The target is an SOS cell division inhibitor from an unclassified Marinobacter, possibly just one domain of it. The site is a helical surface that mixes charged and hydrophobic side chains, and the binder is an antibody Fv.

Target sequence: MPLTLEKLDDLNDELRQALVAENWSGFSDLNSLIQPAVEGVMTSLRAGEVSPEAVQERLETLQSLCLEAQGGAERTREEARAALKDIQRNQQATRAYHNVQGGPAG

Starting design: VH: EVQLQQSGAELVRPGASVKLSCTTSGFISDLFERHWVKQRPEQGLEWIGRLKINKGEAKYDPKFQGKATITVDTSSNTAYLHLSSLTSEDTAVYYCDGGRLLRGITYWGPGTSVTVSS VL: DIVMTQSPSSLTVTTGEKVTMTCKSSQSLYDSDFGKNFLTWYQQKPGQSPKLLIYWASNRYSGVPDRFTGSGSGTDFTLSISGVQAEDLAVYYCQNTFQPPLTFGAGTKLELK

In silico complex, binder last:
């Protein structure tokens, strides 16, 4: 598995743990990793190093975790909203790569 | 409130093997990584290795390749450190640790003393 | 393997002083995919297991007093304690948490005069 996908999986796993434990300060610290991690995987996608399907799957998981966090502490909610905007922009870009490569309708 | 409980002190002869155990209580969600760390008397910490439970991936410091094996029994929430072909250099306290994937070793066990004597 | 070099090996101080210790890695610990330096600090008091103090070079773990400050980037890192207290007497270890093997430094022992 490509390293950028592995890093995104680790981030998703830790965000899920923080969410389940209602550790809002821990979730907030992890929020700072979201933008760089997404930029890294999008760079790998543009270079053809990872598949659009693998990227889209992880971005969908990340989005779901951030949406669930919106009900947490005020600070965490504000950071999750900012992260959601960045994720949604990159999900749309990833879908464009699907269409170019002739992948399944998704 | 994750707590790590480690097996009792071991006195063993050179050439023998020993299997140390570490049972987790509390939130099981912290079972992403299990680390083992060695500390010889009045010396520093040595990272032995870790097992990523969800991926089944084990990594070891090359100094412990062939000496140490880390396994986990997820049904009992117990991690094990197997040490083989023991010598006096293996006399140490062995810490069982729980790690978070991106934020370091967050949970440390109380340590198990191993004494290798002729 | 990433070699972690801590200095000094020991410090003797009076309570209330500011203490600074360093950790140097043989390779950069900066992860550009996360924008963080994966350098971790631990405190080990006599007769106790180590405890996490700081992760990502500068992030204090929950419950760690504000007098502990981590800083640095790349290969050069610093742990500072402003206004040392008696309960701070310990050995402090840095660890490469960037890539396996996750090597430790040799430690800096903090003692009172």
């Amino acid at each position: 598995m490509p390293l950028t996908l592995e890093k995104l999986d680790d981030l998703n796993d830790e965000l899920r743990q923080a969410l389940v434990a209602e550790n809002w300060s821990g979730f907030s610290d992890l929020n700072s990793l979201i933008q760089p991690a997404v930029e890294g995987v999008m760079t790998s996608l543009r270079a053809g190093e990872v598949s659009p399907e693998a990227v889209q799957e992880r971005l969908e998981t990340l989005q779901s975790l951030c949406l669930e966090a919106q009900g947490g502490a005020e600070r965490t909610r504000e950071e999750a909203r900012a992260a959601l905007k960045d994720i949604q922009r990159n999900q749309q870009a990833t879908r464009a790569y699907h269409n170019v490569q002739g992948g399944p309708a998704g | 409130e994750v707590q790590l409980q480690q097996s009792g002190a071991e006195l063993v002869r050179p050439g023998a093997s020993v299997k140390l155990s570490c049972t987790t209580s509390g939130f099981i969600s912290d079972l992403f990584e299990r680390h083992w760390v060695k500390q010889r008397p009045e010396q520093g910490l040595e990272w032995i290795g870790r097992l990523k439970i969800n991926k089944g991936e084990a990594k070891y410091d090359p100094k412990f390749q062939g000496k140490a094996t880390i396994t986990v029994d997820t049904s009992s929430n117990t991690a094990y450190l197997h040490l083989s072909s023991l010598t006096s250099e293996d006399t140490a306290v062995y810490y069982c640790d729980g790690g978070r994937l991106l934020r370091g070793i967050t949970y440390w066990g109380p340590g198990t003393s191993v004494t290798v004597s002729s | 393997d990433i070699v972690m070099t801590q200095s000094p090996s020991s410090l003797t101080v009076t309570t209330g002083e500011k203490v600074t210790m360093t950790c140097k890695s043989s390779q950069s610990l900066y992860d550009s995919d996360f924008g963080k330096n994966f350098l971790t600090w631990y405190q080990q008091k006599p007769g106790q297991s180590p405890k996490l103090l700081i992760y990502w070079a500068s992030n204090r773990y929950s419950g760690v007093p504000d007098r502990f400050t981590g800083s640095g980037s790349g290969t050069d890192f610093t742990l500072s304690i402003s206004g040392v207290q008696a309960e701070d007497l310990a050995v402090y270890y840095c660890q490469n948490t960037f890539q396996p093997p996750l090597t430790f430094g040799a430690g800096t022992k903090l003692e009172l005069k």

Numbering runs sequentially along each chain. Binder residues are marked heavy or light, and unmarked residues belong to the target. All structures and binding effects described here are computed predictions, not measurements. Each variant is compared with the parent sequence, meaning the best design so far.

Heavy K55 forms salt bridges with E6 and D10, light D31 forms one with K7, and light Y55 hydrogen-bonds to D29. What do heavy K55L, light D31N and light Y55W do together? The predicted loss is large, and no reliable binding pose emerges. Removing charges that complement the target is a plausible cause, though no single mutation can be blamed.

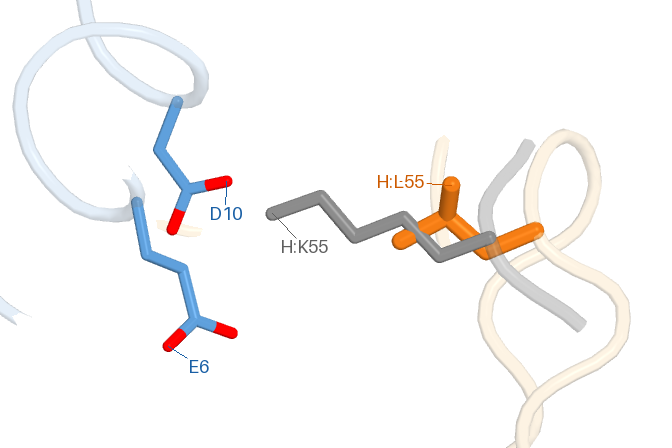
Heavy K55L laid onto the parent's pose near E6 and D10, with the old side chain gray, the new one orange and target residues blue. Each close-up shows one of several predicted models, with close polar atoms joined by dashes; the text goes by what most predictions agree on, which may be fewer bonds.

Heavy F32 rests against D13 and Q17. How does heavy F32P fare? Predicted affinity decreases. Proline keeps the Q17 contact but leaves D13, and the hydrogen bonds from heavy D30 to Q17 and heavy N54 to D13 disappear. In this setting, the smaller, more constrained residue may unsettle its neighbors.

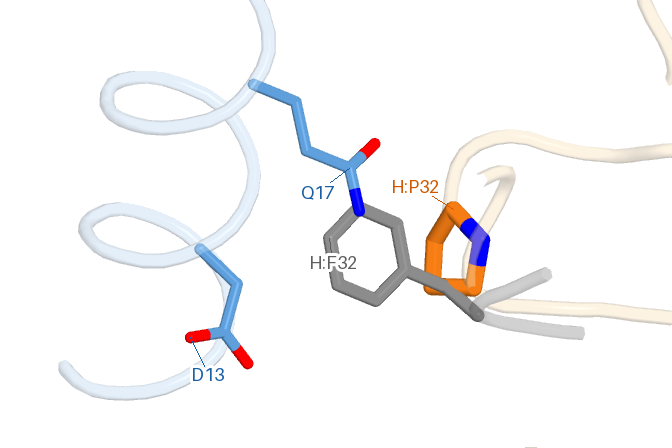
Heavy F32P with D13 and Q17.

Heavy L102 lies against D10, L11 and E14, and its backbone hydrogen-bonds to E14. What follows from heavy L102D? The modelled interface deteriorates sharply, leaving no dependable pose. In this parent sequence, the new carboxylate probably meets too much repulsion from D10 and E14.

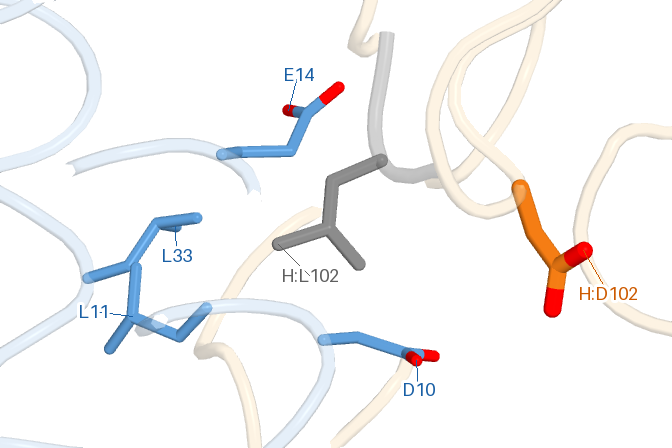
Heavy L102D laid onto the parent's pose beside D10, L11, E14 and L33.

Heavy L101 contacts D10 and E14, light S32 grazes P36, and light Y55 bonds to D29. What about combining heavy L101G, light S32P and light Y55S? This variant comes out far behind in the prediction. The glycine only brushes E14, the proline still skims P36, and the serine makes no lasting contact. Heavy R103 trades its E14 salt bridge for one with D29. Stripping away two contacting side chains may explain the loss.

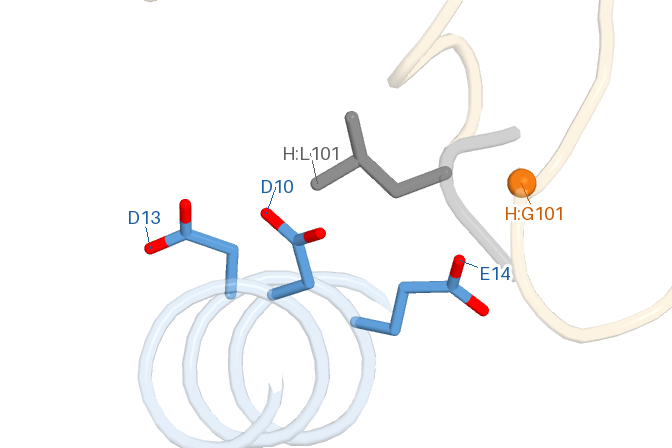
Heavy L101G with D10, D13 and E14.

Light D33 pairs with K7, light F34 covers K7, L11, L33 and A37, and light W56 lies over D29, L30 and L33. What happens with light D33E, F34L and W56A? Predicted affinity decreases steeply, and the binder cannot be placed with confidence. Losing both aromatic rings likely uncovers the hydrophobic patch around L33, although the three effects are not separated.

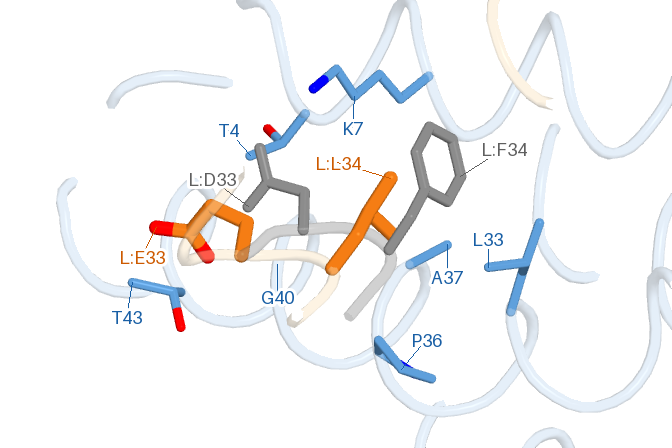
Light D33E and F34L near K7, L33, P36 and A37.

Besides its salt bridge with K7, light D33 shares a backbone hydrogen bond with A37. What is the effect of light D33W alone? The result is a large predicted loss. Tryptophan touches T4, K7, A37, G40 and V41, but both polar interactions vanish. Wider contact apparently cannot replace them.

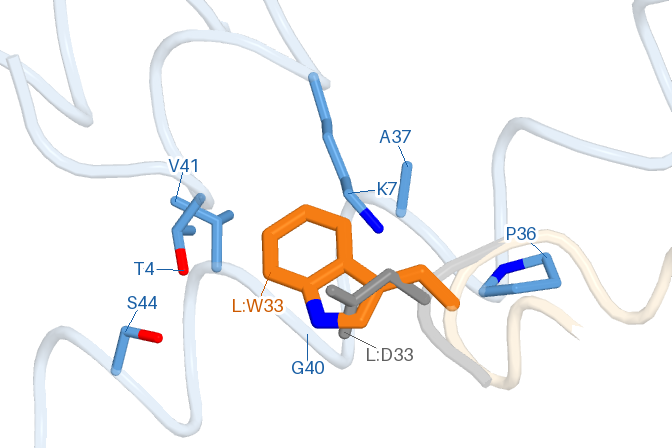
Light D33W among T4, K7, A37, G40 and V41.

Heavy F32 meets D13 and Q17, heavy L101 meets D10 and E14, and light F34 spans K7 and the hydrophobic patch. How do heavy F32Y, heavy L101A and light F34R perform? The modelled interface deteriorates badly. The binder repositions, with tyrosine keeping only D13 and alanine holding nothing steadily. Arginine gains a salt bridge to D10 but gives up L11 and A37. The new ion pair seems insufficient to offset the lost packing and hydrogen bonds.

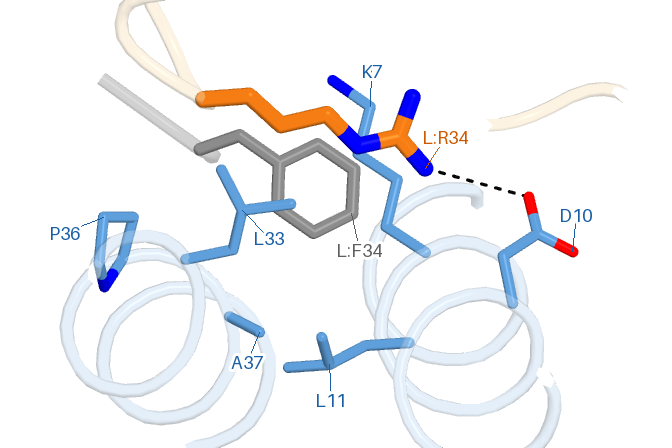
Light F34R with K7, D10, L11, L33 and A37.

Heavy S29 makes only glancing contact with Q17. What does heavy S29R bring? It comes out behind in the prediction. Arginine reaches V20, while light W56 loses L30. The added charge finds no acidic partner, but the contacts do not clearly explain the result.

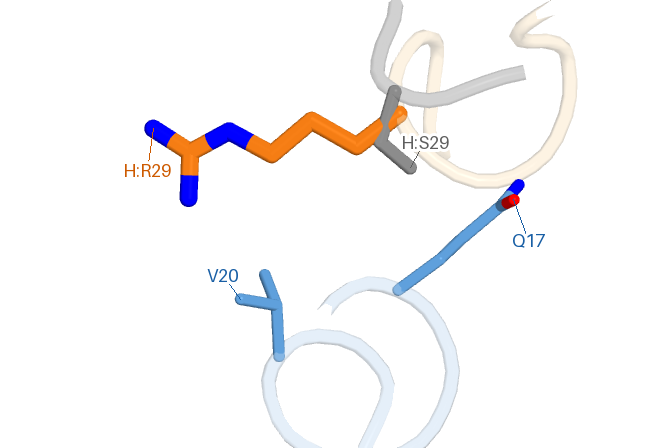
Heavy S29R with Q17 and V20.

Heavy L101 sits against D10 and E14, light D31 pairs with K7, and light N59 just reaches D29. Where do heavy L101F, light D31E and light N59A lead? They give a large predicted loss and no trustworthy pose. A bulky ring or a lengthened acid might fit poorly, but there are no contacts from which to judge.

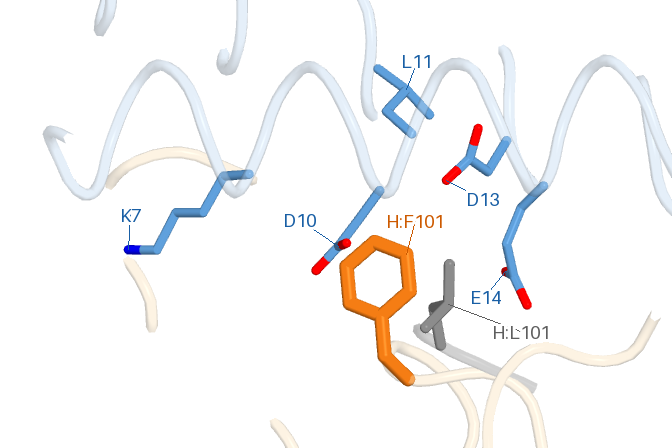
Heavy L101F laid onto the parent's pose near K7, D10, D13 and E14.

Heavy K52 bridges to E6 and D10, and light D33 to K7. What comes of heavy K52H with light D33Y? Predicted affinity decreases greatly. The binder settles differently, with histidine hydrogen-bonding to D13 and tyrosine lying against T4, E39, G40 and T43. Both positions lose their salt bridges, which suggests that these charges help hold the orientation.

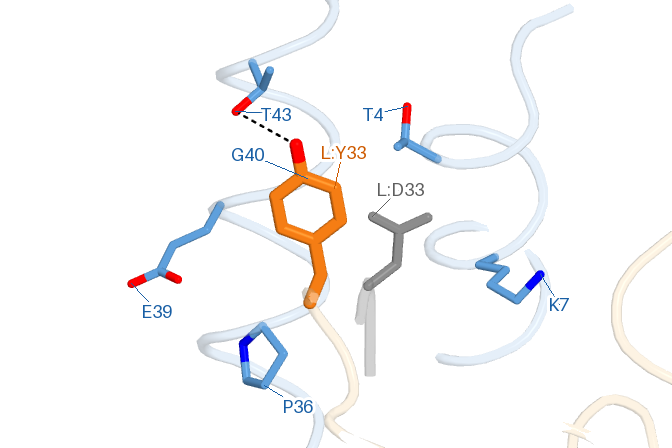
Light D33Y with T4, K7, E39, G40 and T43.

Heavy F32 touches D13 and Q17, and heavy R100 leans on E14. What if heavy F32P is paired with heavy R100A? The modelled interface improves, and this variant becomes the parent sequence. Proline contacts D13 and alanine retains E14. Heavy F27 gains A21, heavy L31 gains Q17 and heavy K55 pairs with D9, although the heavy D30 and N54 hydrogen bonds again disappear. Since the proline was unfavorable alone, the benefit presumably comes from the alanine or the combination, perhaps because removing bulk lets the loops sit closer.

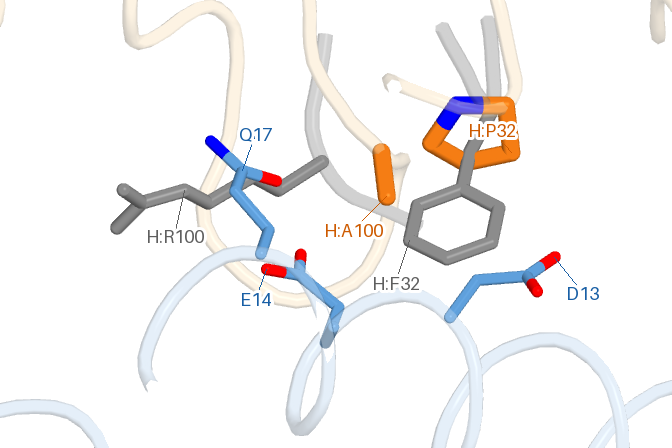
Heavy F32P and R100A with D13, E14 and Q17, the old binder laid onto the new pose.

Heavy G99 lightly brushes Q17. How does heavy G99F compare? It falls far behind in the prediction. The ring hardly reaches E14, heavy A100 loses its contact there, heavy R103 loses its backbone bond to E14, and heavy F27 leaves V20. The loop may need glycine's small size or flexibility.

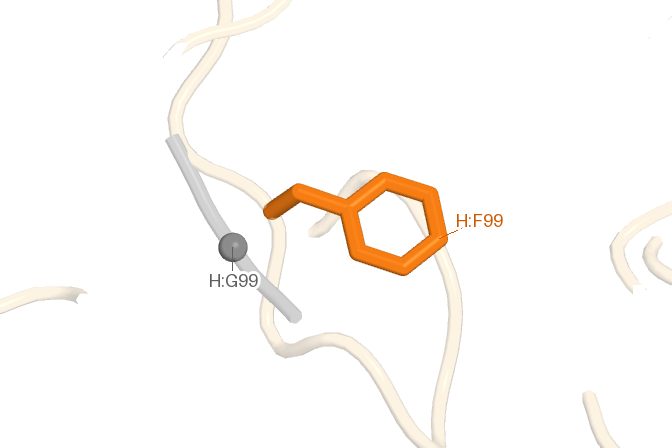
Heavy G99F with the old binder laid onto the new pose and no target residue close enough to draw.

Heavy E33 sits near the similarly negative D10. What does heavy E33Q change? Predicted affinity is essentially unchanged, so the parent sequence stays. Glutamine skims D10 and D13, and heavy K59 gains a salt bridge to E6, but heavy K55 approaches the positive R58 and light N59 loses a hydrogen bond to D29. These effects may cancel.

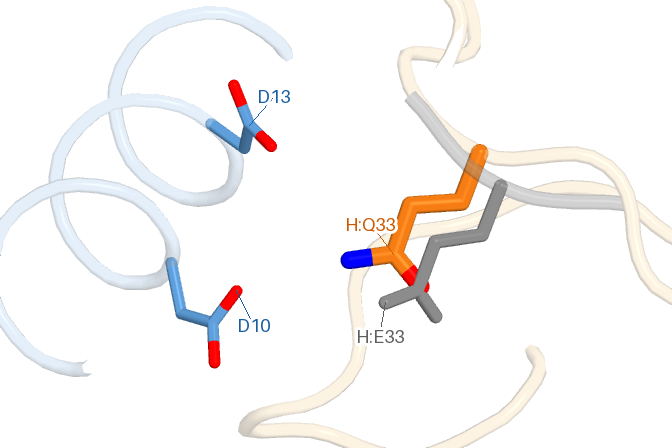
Heavy E33Q with D10 and D13.

Heavy E33 is still near D10, heavy L101 now only grazes E14, and light Q99 has no stable target contact. What do heavy E33Q, heavy L101K and light Q99K yield? They yield a predicted gain, and all three are carried forward. Glutamine hydrogen-bonds to D13, heavy K101 forms a salt bridge with D10, and heavy K52 gains one with D13. Light K99 makes no consistent contact. A better charge match to the acidic helix is the likely reason, though neither lysine is tested alone.

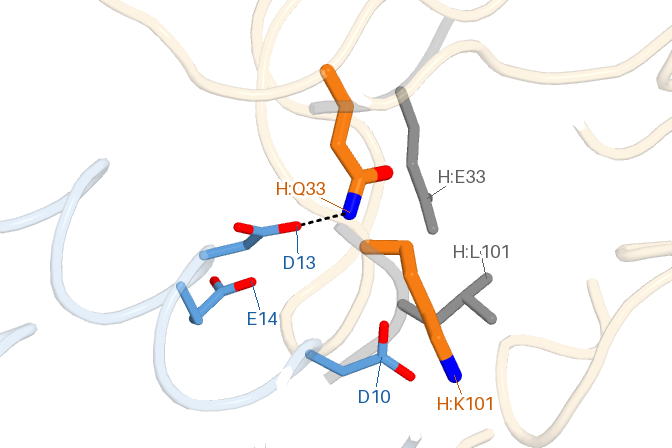
Heavy L101K and E33Q with D10, D13 and E14.

Heavy K55 now lies close to R58, another positive charge. What results from heavy K55S? The prediction is about level, and lysine is kept. Serine avoids the repulsion but makes no persistent contact, so this position seems to contribute little overall in this parent sequence.

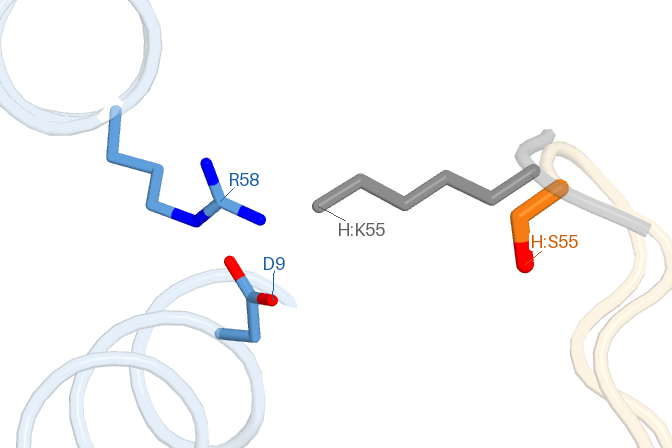
Heavy K55S with D9 and R58.

Heavy L102 still contacts D10, L11 and E14. What does heavy L102D do in the current parent sequence? It comes out ahead in the prediction and is adopted, in contrast to its large predicted loss earlier. Aspartate keeps the D10 and E14 contacts and the backbone bond to E14, but leaves L11, while light K36 loses L33. Neighboring heavy K101 and the removal of heavy E33's charge may make an acid tolerable beside D10. The contacts do not explain why it is actually preferred.

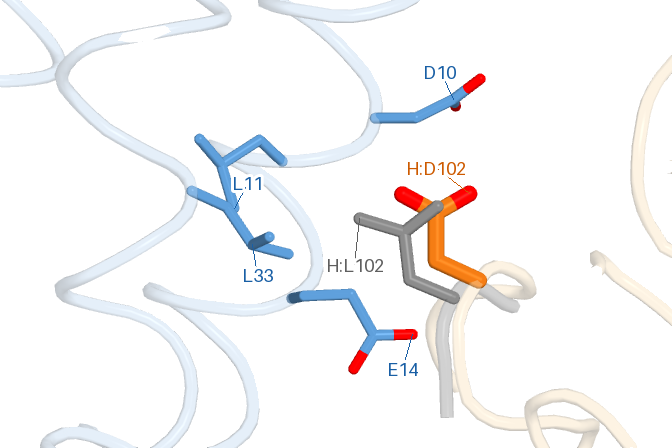
Heavy L102D with D10, L11, E14 and L33.

This variant is the best overall, far ahead of the start in the prediction and with a confidently modelled interface. It carries heavy F32P, E33Q, R100A, L101K and L102D, plus light Q99K.

Final design: VH: EVQLQQSGAELVRPGASVKLSCTTSGFISDLPQRHWVKQRPEQGLEWIGRLKINKGEAKYDPKFQGKATITVDTSSNTAYLHLSSLTSEDTAVYYCDGGAKDRGITYWGPGTSVTVSS VL: DIVMTQSPSSLTVTTGEKVTMTCKSSQSLYDSDFGKNFLTWYQQKPGQSPKLLIYWASNRYSGVPDRFTGSGSGTDFTLSISGVQAEDLAVYYCQNTFKPPLTFGAGTKLELK

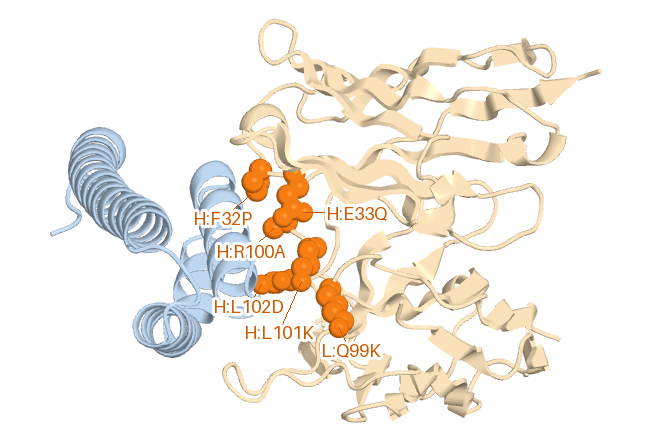
The final complex, with the target pale blue, the binder pale orange and side chains that differ from the start as orange spheres.

The predictions favor a binder that meets the acidic stretch of D10, D13 and E14 with positive or neutral polar side chains: heavy K52, K101, R103 and Q33, with heavy K59 reaching E6. Opposite K7 they favor acids at light 31 and 33, with the clearest evidence for light D33. Aromatic light F34 and W56 cover the patch of L30, L33 and A37, while heavy F27 and L31 extend the interface along Q17, V20 and A21.

The predictions also favor glycine at heavy 99 and the compact pair of heavy P32 and A100. They argue against aromatics at light 33 or heavy 99, arginine at heavy 29, and combinations that strip out salt bridges or the light chain's aromatic rings. Heavy P32 and D102 are favored only alongside the other changes, since each is a predicted loss when placed alone in the starting design.